Interviewer: Our target is a single-stranded DNA-binding protein from Bacilli: MINNVVLVGRLTKDPDIRNTQQGTTIASFTLAVNRNFKDQNGKREADFINCVAWRKTAELIENHVSKGQQIGVVGRVQTRSYDNQQGQKVFVTEIVVNELQFLESKGNRNQNNNQSNTDFSDPFGGTSIDISDDDLPFV

The starting design is a 66-residue minibinder: SRRERAVLRELLRYAIRLFRAYQRNGRPDEALEAEMDRFARENGYEIVGYFEDAGTLIMFVRERSQ

Folding the sequences together gives this model.
């Protein structure tokens, strides 16, 4: 059965950040993900996928993510329920985020340049060949 | 677990590469998709479906019970 989902999408609004009594950070947010077809007017409709993150992942979201930002996440689908005011059980489906990546290049993420003249072609690991982000080489 | 997290992190990296390739070319990168599928299978996962366009990606992953 499916127990992990990878999503790339944009936040519909700023994340909702909470802390437990023990100081654990919880971030709740919604990603807009486009559907796989266009309607008759040529518009794609979006699905809104609820996500929740805990602890370190939530802190990253609190510190770096805001409305409209594009991110990638992988997480588990979980269902929870609560009783509404009429005693009816309401089910909510959420993605509990395990790993997160920011997709928009914004600033350097780390590390001194260890050599100046590097392009940004970061194949990976963080980024810049030169460690300087402004140097994103292509090739 | 620590190994599971590492595998899922790499799957996320593959998905982002697929997403960026789609943004660049306007179509799926079938070779990269096959590479990702192979990686997943080798590490105990099966990708059971995914959808992408220029602005988003969603991918469903199942743990294999072997």
């Amino acid at each position: 059965m499916i127990n992990n989902v990878v999503l790339v999408g944009r936040l519909t609004k700023d994340p909702d950040i909470r802390n437990t009594q023990q100081g654990t950070t919880i971030a709740s947010f919604t990603l807009a993900v486009n559907r796989n077809f266009k309607d008759q007017n040529g518009k794609r409709e979006a699905d809104f996928i609820n996500c929740v993150a805990w602890r370190k992942t939530a802190e990253l979201i609190e510190n770096h993510v805001s409305k409209g930002q594009q991110i990638g996440v992988v997480g588990r689908v979980q269902t929870r329920s609560y009783d509404n005011q009429q005693g009816q059980k309401v089910f909510v489906t959420e993605i509990v985020v395990n790993e997160l990546q920011f997709l928009e290049s914004k600033g350097n993420r780390n590390q001194n340049n260890n050599q100046s003249n590097t392009d940004f072609s970061d194949p990976f690991g963080g980024t810049s060949i030169d460690i300087s982000d402004d140097d994103l080489p292509f090739v | 677990s620590r190994r599971e997290r590492a595998v899922l992190r790499e799957l996320l990296r593959y998905a982002i590469r697929l997403f960026r390739a789609y943004q660049r070319n306007g179509r799926p990168d079938e070779a990269l998709e096959a590479e990702m599928d192979r990686f997943a299978r080798e590490n105990g996962y099966e990708i059971v479906g995914y959808f992408e366009d220029a602005g988003t990606l969603i991918m469903f992953v199942r743990e294999r019970s072997q």

How does it sit?

Designer: The binder's second strand pairs with a target strand, its L57, M59 and V61 making backbone hydrogen bonds to target V8, V6 and N3/N4. Its first helix lies alongside, with L12 nestled against target G72, V73, V74, E99, L100 and Q101, and R9 forming a salt bridge with target E99. All structures and changes in binding here are computed, not measured.

Interviewer: L12V with D53S: keep or toss, binding-wise?

Designer: Toss; predicted binding worsens sharply. The variant has no reliable placement on the target. Valine is shorter than leucine and may underfill the site beneath the helix, while serine cannot reproduce the salt bridge from first-strand D53 to target R44. Either swap could be responsible.

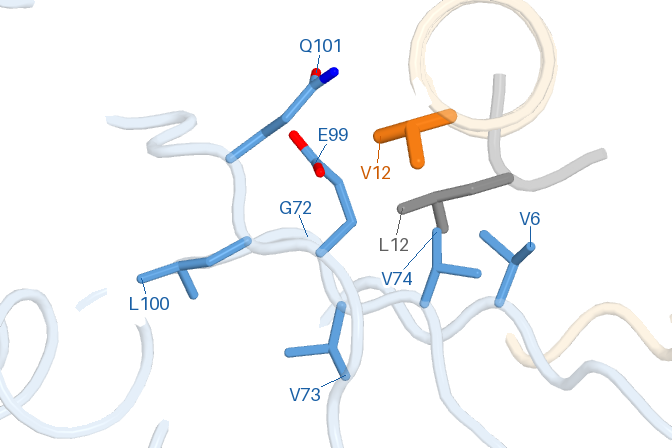
L12V near target V74 and Q101, with the old side chain gray, the new one orange and target residues blue. Here and below, any dashes link polar atoms that lie close in one sampled model; the text follows the consensus of the predictions, so the two can differ.

Interviewer: Can I order V48L with T56Q without worrying about losing binding?

Designer: No, binding is predicted to drop, and the pose becomes uncertain. In the parent, our best design so far, strand residues V48 and T56 touch target I2 and V33/N34 respectively, and T56 hydrogen-bonds to the N34 backbone. Longer side chains may fit these spots poorly.

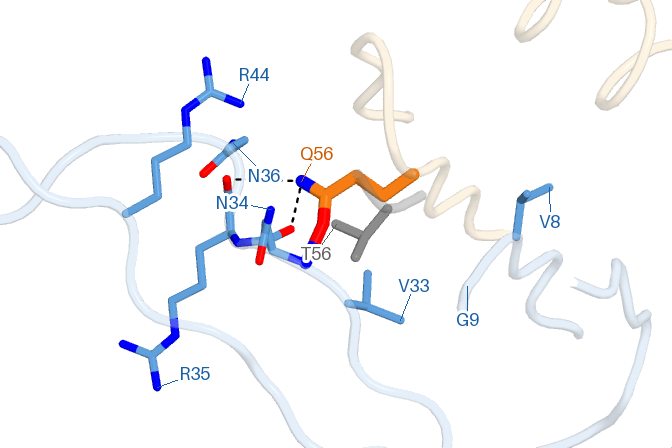
T56Q near target V33, N34 and R35.

Interviewer: With F19I, R62K and E63G, does the binder become less sticky?

Designer: No, it is modelled as about equally sticky, so the parent stays. On the helix, I19 retains target V8 but loses the ring's reach to Q70 and L103. At the second strand's end, G63 gives up target N3, while K62 adds target I2. The lost contacts may be dispensable, or offset by gains.

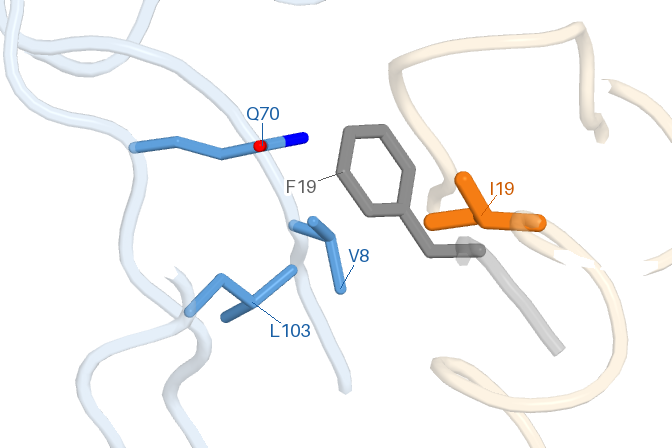
F19I near target V8, Q70 and L103.

Interviewer: L8M, R20K, T56A and R62E: keep or toss?

Designer: Keep; predicted binding improves, and this becomes the parent. Helix residue M8 covers target N4 and V74 as leucine did, and E62 still touches target M1. A56 keeps target V33, though both it and K20 give up hydrogen bonds. Elsewhere, binder D53 loses target R44, while binder E4 gains a hydrogen bond to target N4, and binder R5 a salt bridge to target D130. Those helix contacts may help, but no single swap earns the credit.

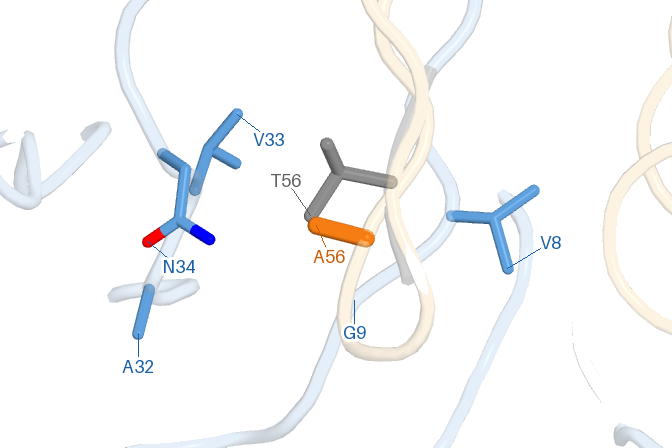
T56A near target A32, V33 and N34.

Interviewer: Can I order L12P with F51H and expect binding to hold?

Designer: No, expect a large drop, with no dependable pose. Proline lacks the backbone hydrogen a helix needs, so it probably distorts the helix just where L12 meets the target. First-strand F51, which touches target R35 in the parent, also becomes more polar.

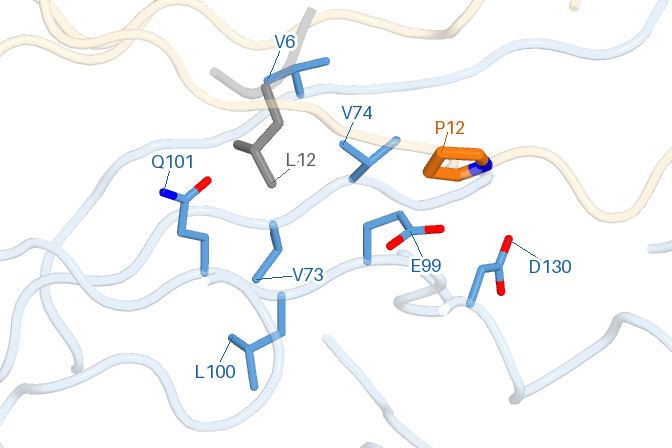
L12P laid onto the earlier design's pose, near target V73, V74 and Q101.

Interviewer: Do I58A and E63R make it less sticky?

Designer: No, stickier in the prediction, and both are carried forward. On the second strand, I58 rests against target V5 and L7, whereas alanine only grazes V6 and L7. Binder position 63 hardly reaches the target before or after. Binder L12 trades target E99 for V6, but the contacts don't clearly explain the gain.

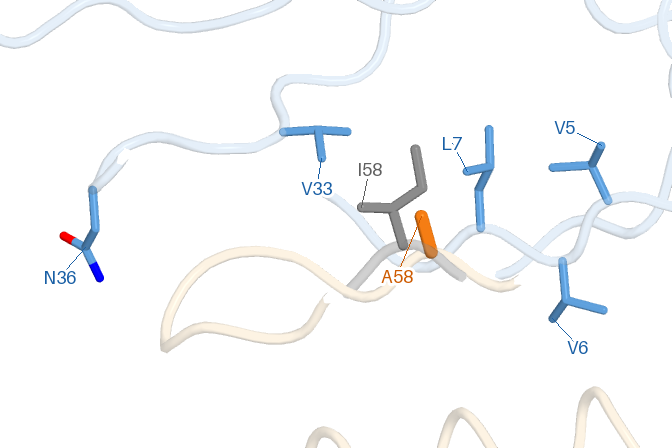
I58A near target V5, V6 and L7.

Interviewer: Keep or toss L12A, L57M and E62D?

Designer: Toss; computed binding is far weaker, and the placement is unresolved. Alanine removes most of the side chain that fills the site around target V74, a plausible cause. The trial also alters binder L57, which lies against target V8, and shortens E62, which hydrogen-bonds to the backbone of target M1.

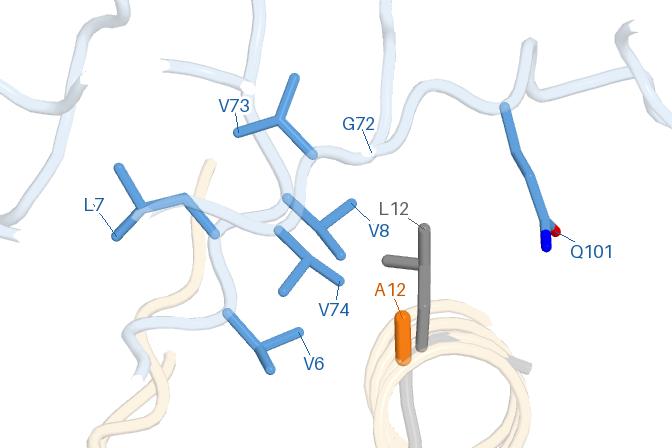
L12A laid onto the earlier design's pose, near target V6, V74 and Q101.

Interviewer: Is it safe for binding to order E4R, D53E and R63Y?

Designer: No, the prediction is weaker binding. Helix residue E4 has a hydrogen bond to target N4 and a salt bridge to target R76; arginine loses both and carries the same charge as R76. E53 gains a salt bridge to target R44, apparently too little compensation, and Y63 makes no lasting contact.

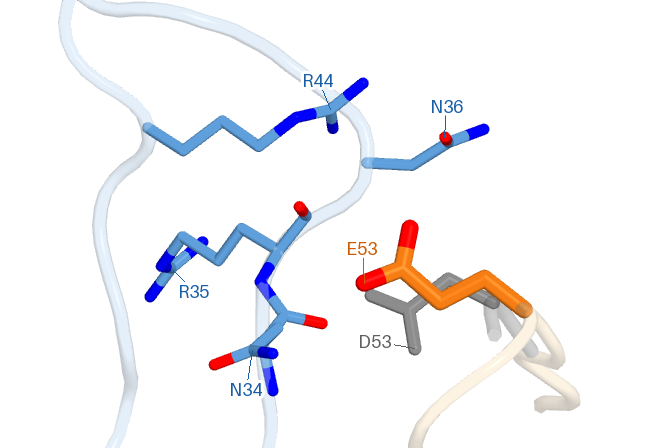
D53E near target N34, N36 and R44.

Interviewer: With I16V, Q23M and V61R, is it less sticky?

Designer: Yes, far less by prediction, with no trustworthy pose. On the helix, valine may fall short of target Q101 and L103, which I16 covers, while Q23 only brushes target Q70 to begin with. V61 pairs with target N4 through its backbone, and a long, charged replacement might upset that strand or the binder's fold.

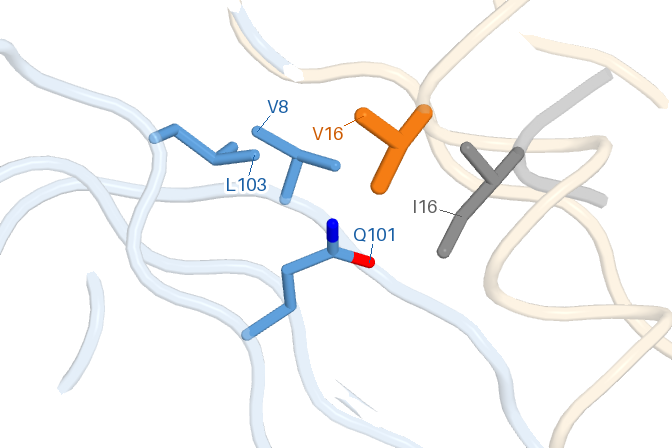
I16V near target V8, Q101 and L103.

Interviewer: E10R with F60T: keep or toss?

Designer: Keep; modelled binding improves, giving a new parent. Helix position 10 has no stable target contact in either form. T60 touches target N3 in place of the ring's I2 and V5, and binder E62 picks up N3 too. Threonine suits strands and may settle this end of the pairing, though its effect can't be separated from the charge reversal.

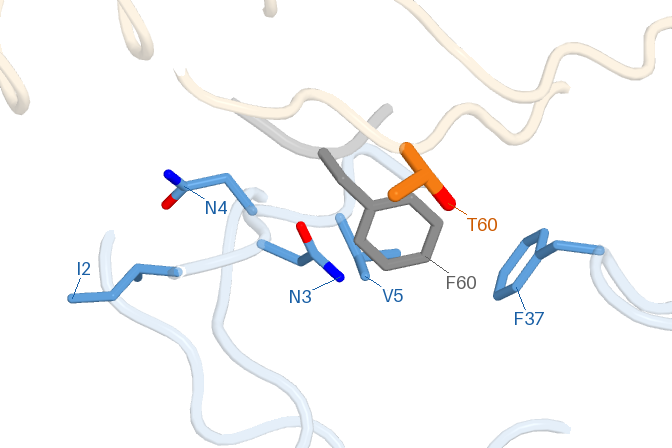
F60T near target I2, N3 and V5.

Interviewer: Can I order F51S, G55I and S65P without losing binding?

Designer: Yes, binding is expected to improve, and all three join the parent. In the loop between the strands, glycine only skims the target, while isoleucine has the bulk to rest on target N34. S51 gives up the ring's contacts with target V33, N34 and R35, and position 65, in the tail, stays clear. The new loop contact may contribute, but it isn't tested alone.

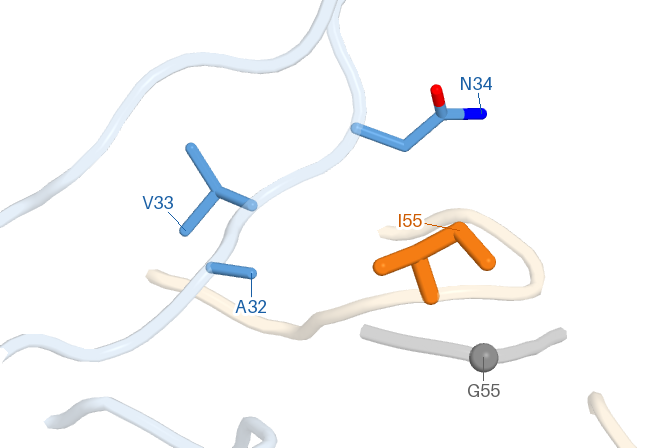
G55I near target A32, V33 and N34.

Interviewer: Does it lose stickiness with R9T, R13P, K20Q and L57Y?

Designer: Yes, the predicted loss is large. T9 hydrogen-bonds to target E99 but loses arginine's salt bridge, along with a backbone bond to target Q101. P13 touches Q101, yet a proline right beside binder L12 probably strains the helix. Q20 has less contact with target L103 than lysine does, while Y57 preserves the pairing with target V8, so the helix swaps look the likelier cause.

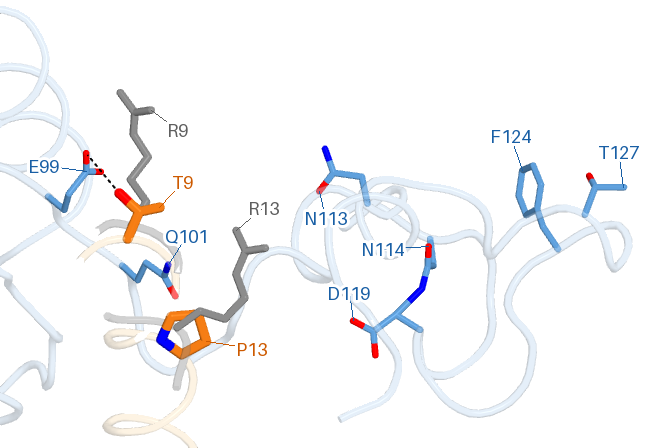
R9T and R13P near target E99 and Q101.

Interviewer: R10D with E62L: keep or toss?

Designer: Toss; computed binding worsens. L62 touches target I2 instead of N3. D10, like arginine, stays off the interface, but binder E4 loses its salt bridge to target R76 and binder R9 no longer nestles against target E99. Either swap might be shifting the helix indirectly.

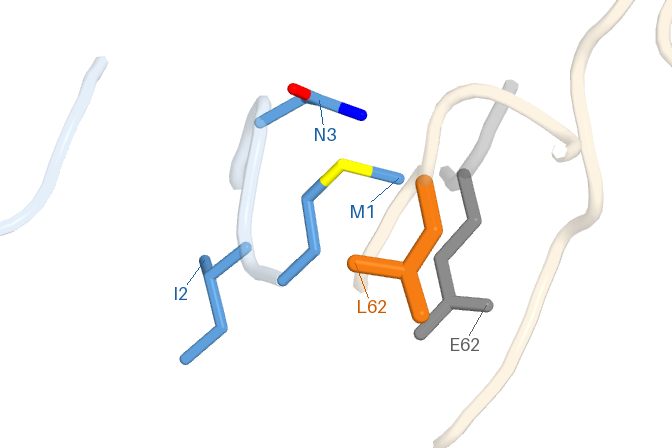
E62L near target M1, I2 and N3.

Interviewer: Could I order R5I, R9H and A56L with no worry about binding?

Designer: No, a steep drop is predicted, and the binder can't be placed with confidence. In the parent, R5 and R9 both form salt bridges to target E99. Isoleucine is uncharged and histidine mostly so, which probably removes that attraction. Leucine may also crowd the spot where A56 meets target V33.

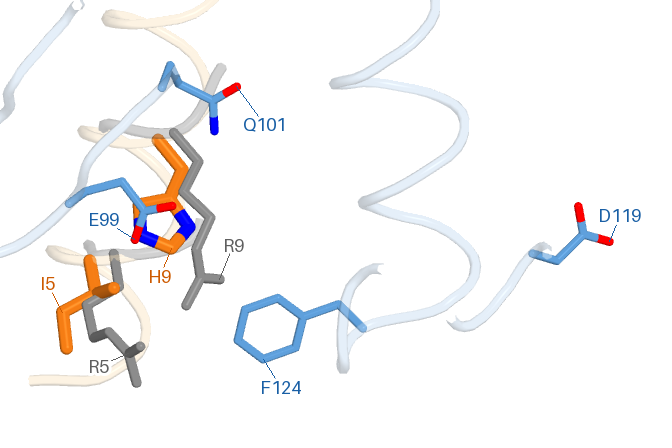
R9H and R5I near target E99 and Q101.

Interviewer: With L12E, F19M, A56E and R63H, does it become less sticky?

Designer: Yes, it is modelled as much less sticky, without a settled pose. L12E and A56E put charges where nonpolar side chains meet target V74 and V33, and burying a charge is usually costly. F19M also removes the ring against target V8 and L103. Binder R63 has no regular contact to lose.

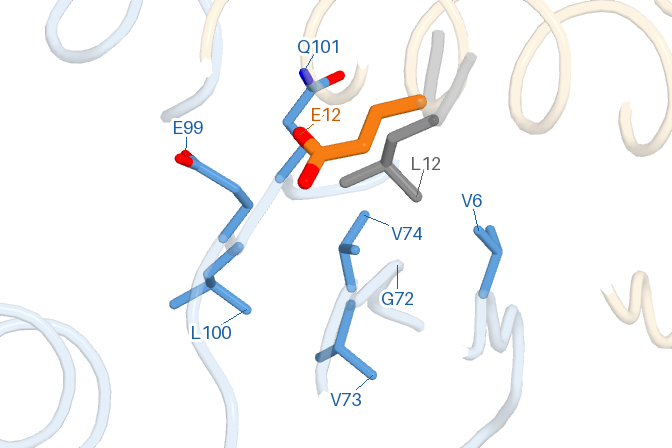
L12E laid onto the earlier design's pose, near target V74, E99 and L100.

Interviewer: L12F, I16L, I55F and R63Q: keep or toss?

Designer: Toss; predicted binding is far worse, and no convincing pose emerges. The swaps at contacting positions all stay hydrophobic, which suggests that shape matters too. A rigid ring may not fit leucine's site over target G72, though L16 near target L103 or F55 near target N34 could also be responsible.

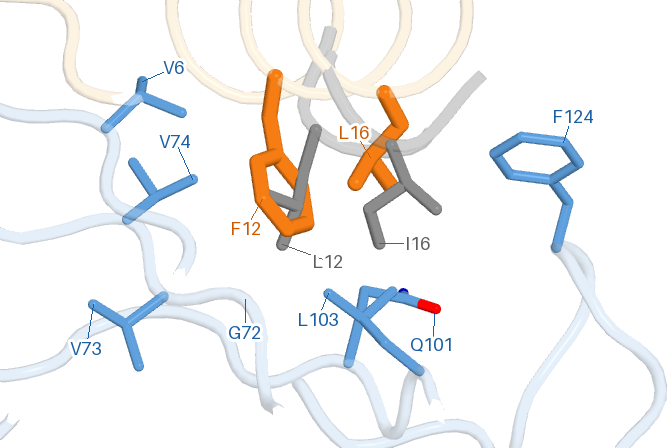
L12F and I16L near target G72, V74, Q101 and L103.

Interviewer: Which design comes out best overall?

Designer: The parent carrying L8M, E10R, R20K, F51S, G55I, T56A, I58A, F60T, R62E, E63R and S65P. It is predicted to bind far better than the start, with a confidently modelled interface: SRRERAVMRRLLRYAIRLFKAYQRNGRPDEALEAEMDRFARENGYEIVGYSEDAIALAMTVERRPQ

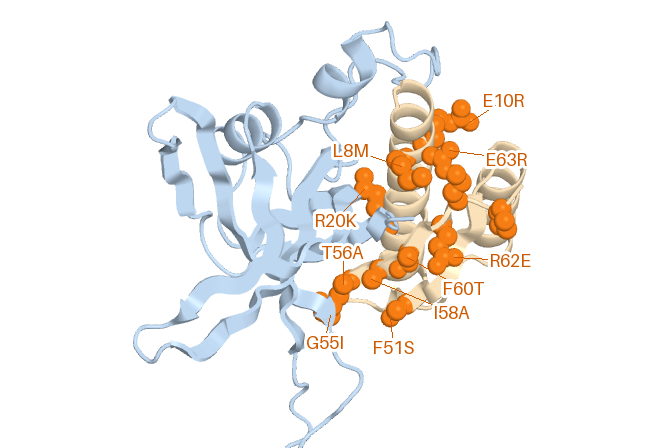
The final complex, with the target pale blue, the binder pale orange and side chains that differ from the start as orange spheres.

Interviewer: So what does this target want from a binder?

Designer: The predictions favor a paired strand beside an unbroken helix. Binder L57, M59 and V61 supply backbone bonds to target V8, V6 and N4. On the helix, L12 fills the site around target V74, flanked by hydrophobic M8, I16 and F19, although isoleucine appears tolerated at 19. Complementary charges border that patch: acidic binder E4 for target R76, and basic binder R5 and R9 for target E99.

Around the binder's strands, the favored designs have smaller side chains at 51, 56, 58 and 60, plus isoleucine at 55, so more contact is not always better. Since the swaps come in groups, these preferences are inferences. The predictions argue against prolines within the helix, removing its paired charges and putting long side chains at 56. Above all, they favor keeping L12: every variant that replaces it, whether with something smaller, larger or charged, is predicted to bind far worse.